Q: The target is the bacterial small ribosomal subunit protein uS11, and the binder is a nanobody. All that follows is computed, structures and outcomes alike: a model judges the interfaces it predicts, and nothing is measured.
Target sequence: MARRESKRSKIKRTISNGRANIHATFNNTIVTISDPQGNVVVWGSAGSSGFKGSRKSTPFAARKAAEVVIRAAKDLGLRELDVFVKGPGPGREAAIRAIQASGVKVRSISDVTPIPHNGVRPPKKRRV
Starting nanobody sequence: QVQLQESGGGLVQAGDSLRLSCAASGRTISDYSMGWFRQAPGKEREFVAASGDITYYADSVKGRFTISRNNAKNTVYLQMNSLKPEDTAVYYCVAVESEVPSIRSFYTGDNYWGQGTQVTVSS

Co-folded model of the target and the binder:
Amino acid sequence: MARRESKRSKIKRTISNGRANIHATFNNTIVTISDPQGNVVVWGSAGSSGFKGSRKSTPFAARKAAEVVIRAAKDLGLRELDVFVKGPGPGREAAIRAIQASGVKVRSISDVTPIPHNGVRPPKKRRV
Amino acid sequence: QVQLQESGGGLVQAGDSLRLSCAASGRTISDYSMGWFRQAPGKEREFVAASGDITYYADSVKGRFTISRNNAKNTVYLQMNSLKPEDTAVYYCVAVESEVPSIRSFYTGDNYWGQGTQVTVSS
Repeated sequence: MARRESKRSKIKRTISNGRANIHATFNNTIVTISDPQGNVVVWGSAGSSGFKGSRKSTPFAARKAAEVVIRAAKDLGLRELDVFVKGPGPGREAAIRAIQASGVKVRSISDVTPIPHNGVRPPKKRRV
Repeated sequence: QVQLQESGGGLVQAGDSLRLSCAASGRTISDYSMGWFRQAPGKEREFVAASGDITYYADSVKGRFTISRNNAKNTVYLQMNSLKPEDTAVYYCVAVESEVPSIRSFYTGDNYWGQGTQVTVSS
């Protein structure tokens, strides 16, 4: 029977295999850990760390976000993951390195950054 | 301490829409990551949606449910569209204090939960 007022509690969740999604934009680096079905378990970003303006886009802020996120995932039992990286932001490598240094087995690292050019062909010279 | 009260549950038909509200008191919701979980009879609570720096949805509800918040009213909402019988559950609002400004988790810290609101979707 539920009580009438809110209470502190936690839910049990264990995860041994997962995915890490690193979204590194020029403005921010976001690290998300999910289960193999893509359900989010823990997440964090450089921007939510209290850094303002250009500081939230730094490699240091990105490393801190990744370190805290991966530690939380390890506390839930994470042993292995695949890493998916998107975007060219300055925190990209720092976040990857933090995950690699975490003691979790990295099965793969994939760059899923969209190709920025769209159908550009060599120019046809006006010379015929 | 934050106190959470859900409302807006009820009995609806498959395909209908319903909006749940979670009114917070004691603290402002801007201090928390907010989320929704649900628990069907005989099952464990499962993640539905989270609102914070980034919005997240469980795969089973993505595209149908939308989480939002109104900081001025200190309230979090869950708009549920295209409801299915498998969405039948008690829906709980949850508030998570950040241990570090850059991280949120519903599973590694102590969290504040509401009492729940029943949603029943008949076929």
The first trial makes three substitutions in the starting design, I54Y in CDR2 with F106M and Y107W in CDR3. Predict their outcome on complex formation with the target.

A: Complex formation is predicted to be disfavoured, so the starting design remains the running best. There, the binder's Ile54 sits against target Ile30, Phe106 against target Trp43, and Tyr107 among target Ile11, Arg13, Val41 and Leu76. The model cannot place the variant reliably, so its new contacts are unknown. One plausible factor is that Met106 gives up an aromatic ring beside Trp43, but the three changes are not separated.

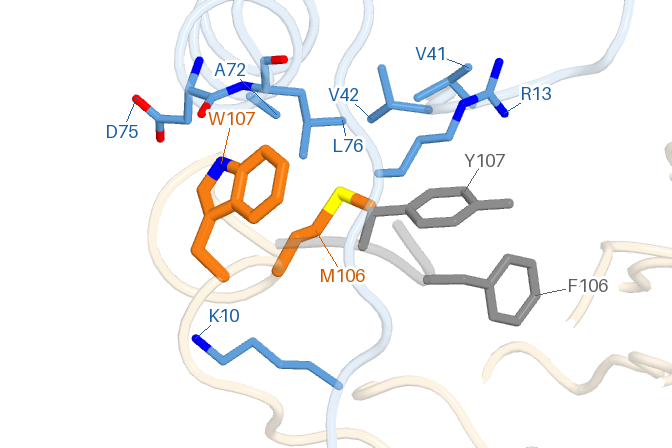
Close-up of Y107W and F106M laid onto the earlier design's pose, with the old side chains gray, the new ones orange and target residues including Arg13, Val41 and Leu76 blue. The close-ups each come from a single predicted structure, whose polar contacts are dashed; a bond that most other predictions lack is treated as absent in the text.

Q: Next, the starting design takes I54A in CDR2 and S102T and R104D in CDR3. Would this leave the binder binding the target any differently from the running best?

A: Yes, much more weakly, by prediction, and none of the three is kept. Binder Ser102 and Arg104 pair through their backbones with target Ser48 and Trp43, and the Arg104 side chain also lies on Trp43. No trustworthy pose shows what becomes of this. Asp104 is shorter than arginine and negatively charged, so it probably offers Trp43 less surface. The shares of I54A and S102T stay unknown.

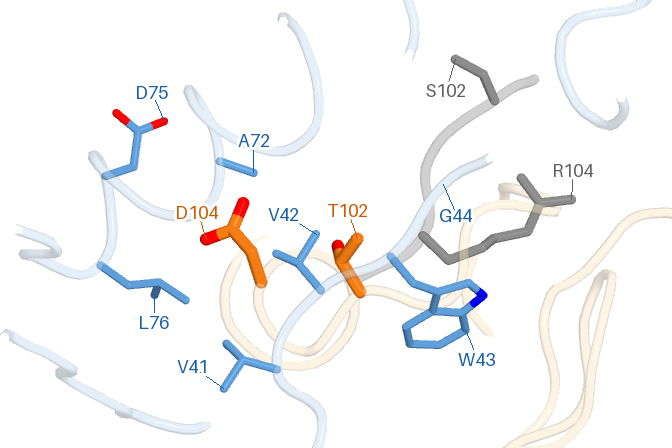
Close-up of S102T and R104D laid onto the earlier design's pose, with target residues including Val42, Trp43 and Gly44.

Q: R104S, T108G and N111K, all in CDR3, come next on the same design. Is this variant a poorer binder of the target than the running best?

A: Yes, a far poorer binder is predicted, and the starting design stands. Arg104 covers target Trp43, Thr108 touches target Leu76, and Asn111 makes a backbone-to-backbone hydrogen bond with target Ser9. The variant's own pose is too uncertain to read. Serine is probably too small to replace arginine's contact with Trp43, though the other two substitutions may also contribute.

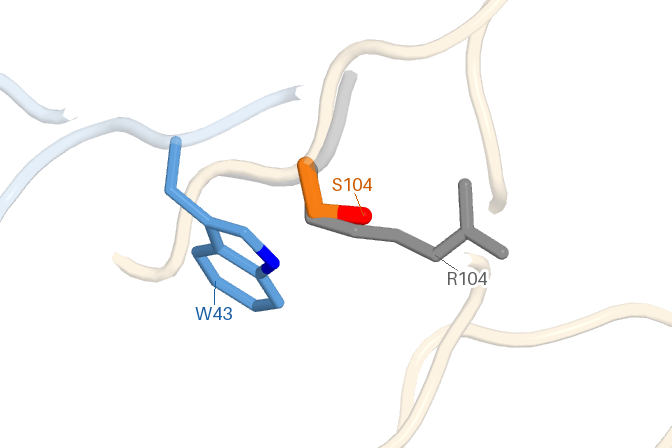
Close-up of R104S, with target Trp43.

Q: Now D53I in CDR2 joins S102A and S105G in CDR3. Characterise the effect on binding to the target.

A: Unfavourable: binding is expected to suffer badly, and the running best is unchanged. Binder Asp53 hydrogen-bonds to target Ser45, Ser102 contacts target Ser48, and Ser105 rests on target Val42. The model settles on no dependable arrangement for the variant. Glycine at 105 has no side chain to lay against Val42, a likely but unproven part of the loss.

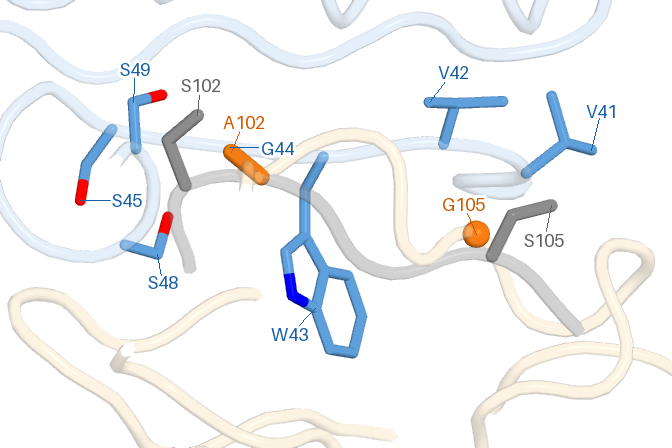
Close-up of S102A and S105G, with target residues including Val42, Trp43 and Ser48.

Q: What happens to binding of the target when the starting design carries A50E and Y56T in CDR2 and Y107F in CDR3?

A: Binding probably deteriorates by a large margin, so these substitutions are dropped. Ala50 is a small residue against target Trp43. Tyr56 spans target Thr32, Val40 and Trp43 and hydrogen-bonds to Thr32, while Tyr107 lies among Ile11, Arg13, Val41 and Leu76. The variant's contacts cannot be read with confidence. Glutamate at 50 puts bulk and charge where a small, nonpolar side chain sat, which may be part of the problem.

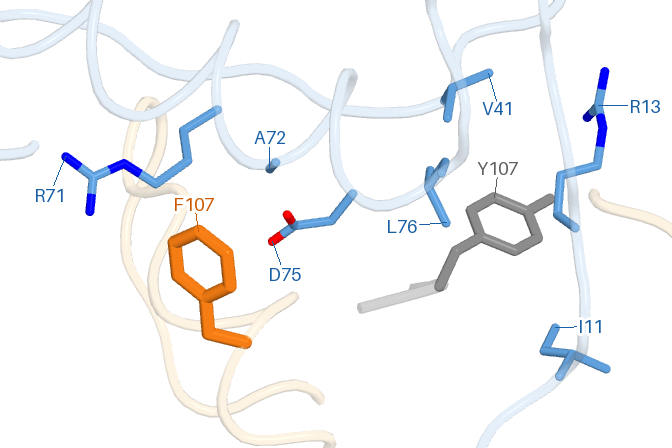
Close-up of Y107F laid onto the earlier design's pose, with target residues including Ile11, Arg13, Val41 and Leu76.

Q: Can A50H and D53S in CDR2, together with V100E in CDR3, be regarded as beneficial for engagement of the target?

A: No, the set is predicted to be detrimental, and the starting design is still the running best. Ala50 touches target Trp43 and Asp53 bonds to target Ser45, whereas Val100 has no lasting contact to lose. The variant has no pose firm enough to compare. Histidine is larger and more polar than alanine, so it may fit poorly beside Trp43, but this trial cannot isolate it.

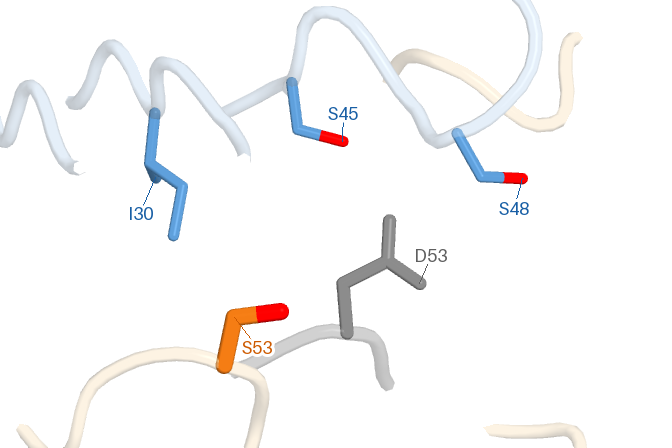
Close-up of D53S, with target Ile30, Ser45 and Ser48.

Q: P101V, S102T and I103L change three neighbours in CDR3. Predict their outcome on complex formation with the target.

A: Complex formation is predicted to be disfavoured, and none of the three is carried forward. Pro101 meets target Ser49, Ser102 pairs with target Ser48, and Ile103 nestles against target Val42, Val68 and Val69. All three replacements are modest in size and chemistry, and the variant's placement is unreliable. The known contacts do not show which one does the harm.

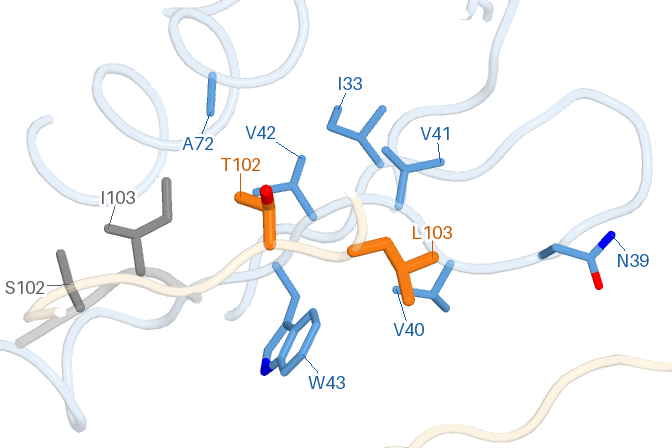
Close-up of I103L and S102T laid onto the earlier design's pose, with target residues including Val42, Trp43 and Ala72.

Q: Would A58K in CDR2, with R104Q and N111I in CDR3, leave the starting design binding the target any differently?

A: Yes, more weakly, according to the prediction, so the running best is kept. Ala58 only grazes target Asn39. Arg104 lies on target Trp43, and Asn111 is held to target Ser9 through its backbone. The new contacts are unresolved. Glutamine is shorter than arginine and probably covers less of Trp43, but the lysine and isoleucine changes could matter as well.

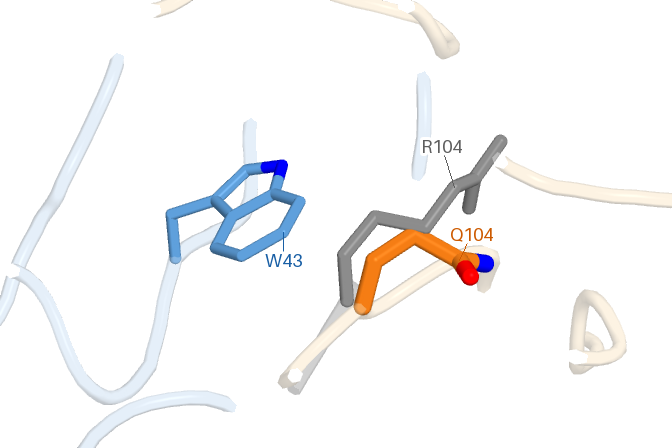
Close-up of R104Q, with target Trp43.

Q: The next set is I54A in CDR2 with I103L and R104F in CDR3. Is this variant a poorer binder of the target than the running best?

A: No, it is predicted to be a better binder, and all three substitutions are carried forward. Ala54 keeps only a light touch on target Ile30. Leu103 still meets Val42 and Val68, exchanging Val69 for Ala72. Phe104 keeps the backbone pairing with Trp43, lies on that residue and also reaches Ser48. An aromatic ring is a natural partner for Trp43, which may explain part of the gain.

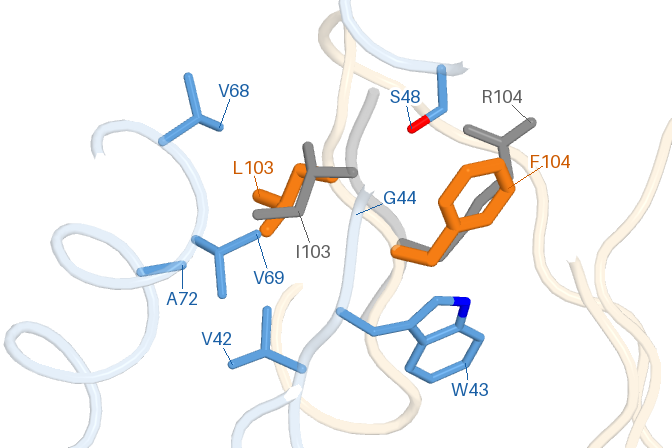
Close-up of I103L and R104F, with target residues including Val42, Trp43, Val68 and Ala72.

Q: On this new running best, characterise the effect of D53N and Y56F in CDR2 with S105L in CDR3.

A: Unfavourable: binding is predicted to suffer severely, and the design with Ala54, Leu103 and Phe104 stays in place. In it, Asp53 bonds to target Asn28 and Ser45, Tyr56 bonds to target Thr32, and the Ser105 side chain bonds to the backbone of target Val41. The variant's pose is not dependable. Leucine cannot make a side-chain hydrogen bond, so S105L probably costs the link to Val41; the other two remain possible contributors.

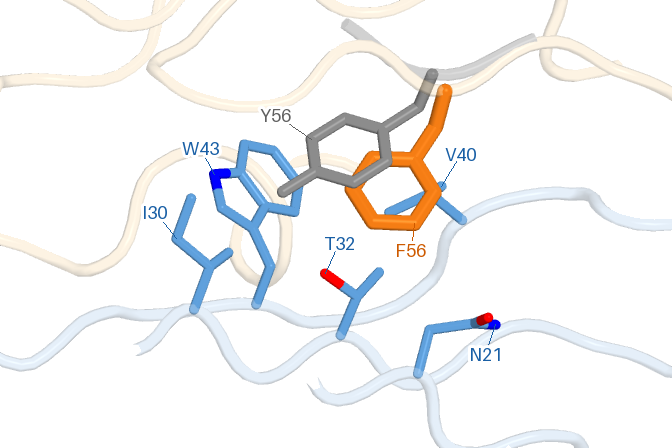
Close-up of Y56F laid onto the earlier design's pose, with target residues including Thr32, Val40 and Trp43.

Q: What happens to binding of the target when the running best carries R27K in CDR1 with P101I and Y107F in CDR3?

A: Binding probably deteriorates greatly, and the three are discarded. Arg27 has no steady contact with the target, Pro101 touches target Ser49, and Tyr107 lies against Ile11, Arg13 and Val41. Y107F removes only a hydroxyl, for which no hydrogen bond to the target is seen. With the variant's pose unclear, the contacts do not explain so large a drop.

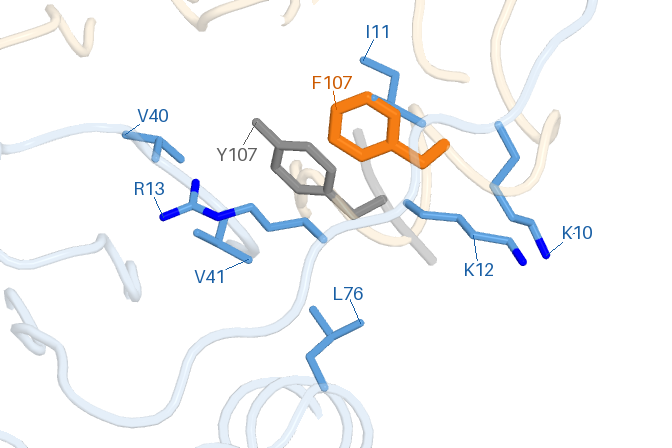
Close-up of Y107F laid onto the earlier design's pose, with target residues including Ile11, Arg13 and Val41.

Q: Can Y56H in CDR2, with S102N and N111Q in CDR3, be regarded as beneficial for engagement of the target?

A: Yes, it is predicted to be strongly beneficial, and all three join the running best. His56 gives up the bond to target Thr32 but still covers Thr32 and Val40, and adds Trp43. Asn102 loses the backbone pairing with Ser48 and keeps only light contacts nearby. Gln111 swaps its backbone bond to Ser9 for contact with Lys10 and Ile11, and its side chain bonds to the backbone of Ile11. Glutamine's extra length probably helps it reach them. Elsewhere, binder Arg45 gains hydrogen bonds to Ser9, while Leu4, Ser33 and Pro101 lose contacts. The gain belongs to the set.

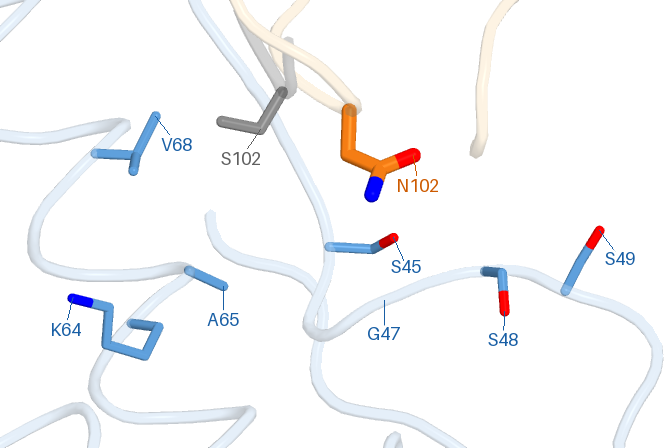
Close-up of S102N, with target residues including Ser45, Ser48 and Ser49.

Q: On the updated design, L103I, F104M and F106P alter CDR3. Predict their outcome on complex formation with the target.

A: Complex formation is predicted to be strongly disfavoured, and the substitutions are rejected. This variant can be read, and the binder has shifted. Ile103 keeps only Val68 of the four residues Leu103 meets, Val42, Val68, Val69 and Ala72. Met104 retains both the backbone pairing and the contact with Trp43. Pro106 loses Phe106's hold on Trp43, plausibly because it has no aromatic ring. Framework residues Phe37 and Arg45 also lose contacts, with Ile11 and Ser9 respectively.

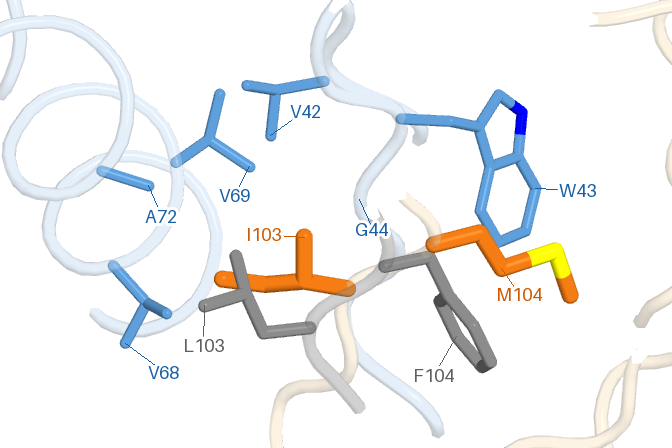
Close-up of L103I and F104M, with target residues including Val42, Trp43, Val68 and Ala72.

Q: Would S33T in CDR1, D53G in CDR2 and V100F in CDR3 leave the binder binding the target any differently from the running best?

A: Yes, more strongly, by prediction, and all three are carried forward. Thr33 now rests on target Trp43, perhaps helped by its additional methyl group. Gly53 loses Asp53's hydrogen bonds to Trp43 and Ser45, but the backbone of neighbouring Gly52 gains one to Trp43. Phe100 has no steady contact, and Phe106 no longer touches Trp43. The improvement therefore comes despite real losses, and no single substitution can claim it.

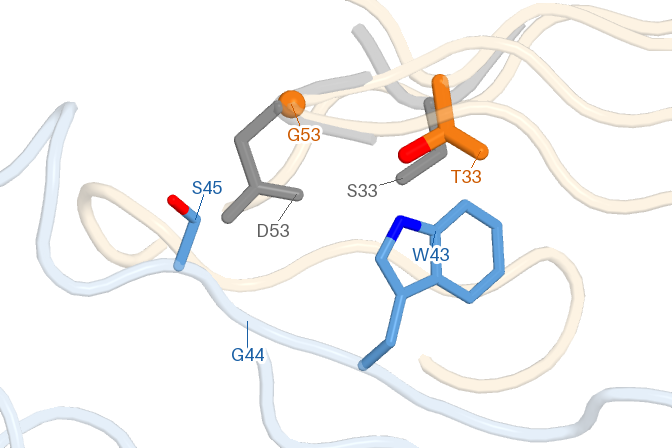
Close-up of D53G and S33T, with target Trp43, Gly44 and Ser45.

Q: N102G, F104M and Q111D are then placed in CDR3 of that design. Is this variant a poorer binder of the target than the running best?

A: Yes, a far poorer binder is predicted, and the running best keeps Asn102, Phe104 and Gln111. Those residues contact target Ser48, Trp43, and Lys10 with Ile11, respectively. The variant's arrangement is too uncertain to trace. Aspartate is shorter than glutamine, so it probably cannot reach Lys10 and Ile11 in the same way, though N102G and F104M may share the blame.

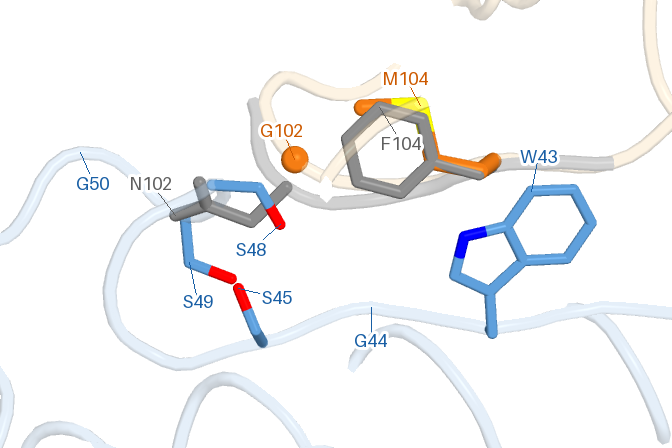
Close-up of N102G and F104M, with target residues including Trp43, Ser45 and Ser48.

Q: Characterise the effect of G52L in CDR2 with L103W and D110L in CDR3 on binding to the target.

A: Unfavourable: binding is predicted to suffer heavily, and the running best is retained. Gly52 bonds to target Trp43 through its backbone, Leu103 fits among Val42, Val68, Val69 and Ala72, and Asp110 has no steady contact in this design. No reliable pose shows the replacements at work. Tryptophan is much larger than leucine and may be too bulky for that nonpolar patch, but the trial does not isolate it.

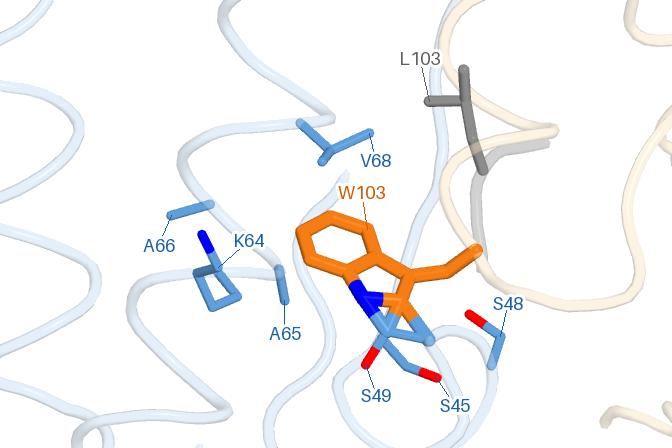
Close-up of L103W, with target residues including Ser45, Ser48 and Val68.

Q: Which design finishes as the best, and how does it differ from the start?

A: It is the one carrying S33T, D53G, I54A, Y56H, V100F, S102N, I103L, R104F and N111Q, and it is predicted to bind far better than the starting design.
Final nanobody sequence: QVQLQESGGGLVQAGDSLRLSCAASGRTISDYTMGWFRQAPGKEREFVAASGGATHYADSVKGRFTISRNNAKNTVYLQMNSLKPEDTAVYYCVAVESEFPNLFSFYTGDQYWGQGTQVTVSS

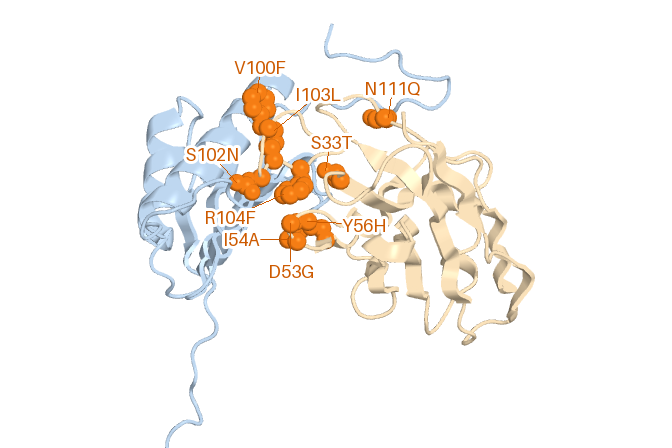
The whole final complex, with the target pale blue, the binder pale orange and the side chains that differ from the start shown as orange spheres.

Q: What, then, does this target want from a binder?

A: The predictions favor a nonpolar, partly aromatic surface centred on target Trp43. At binder position 104, phenylalanine appears in the improved designs, while aspartate, serine, glutamine and methionine appear only in weaker sets. Methionine keeps the listed contacts with Trp43 in one of them, so contact alone is not the whole story. Around the same tryptophan, Ala50 is best left small, Thr33 and His56 are favored, and Gly52 contributes through its backbone.

Position 103 calls for a medium-sized nonpolar side chain facing Val42, Val68, Val69 and Ala72. Leucine is favored in the later designs, although it also appears in one losing set; isoleucine and tryptophan fare badly there in company with other changes. Ser105 is worth keeping for its contact with Val42 and its bond to the backbone of Val41, since both glycine and leucine accompany large losses. Tyr107 is also best kept, as sets with phenylalanine or tryptophan all do worse, for reasons the contacts leave open.

At the edge of the site, position 111 favors glutamine, long and uncharged, which reaches Lys10 and Ile11. Lysine, isoleucine and aspartate appear only in weaker sets. Arg45 supports this edge through Ser9 and Ile11. Asn102 is favored beside Ser48, over the serine, threonine, alanine and glycine tried there.

Some contacts seem expendable: Asp53's hydrogen bonds and most of Ile54's packing disappear along the improving path. What to avoid is charge or bulk at position 50, small or acidic residues at 104, and loss of the Ser105 side chain. Because substitutions always came in threes, these are leanings for each position, not proven single effects.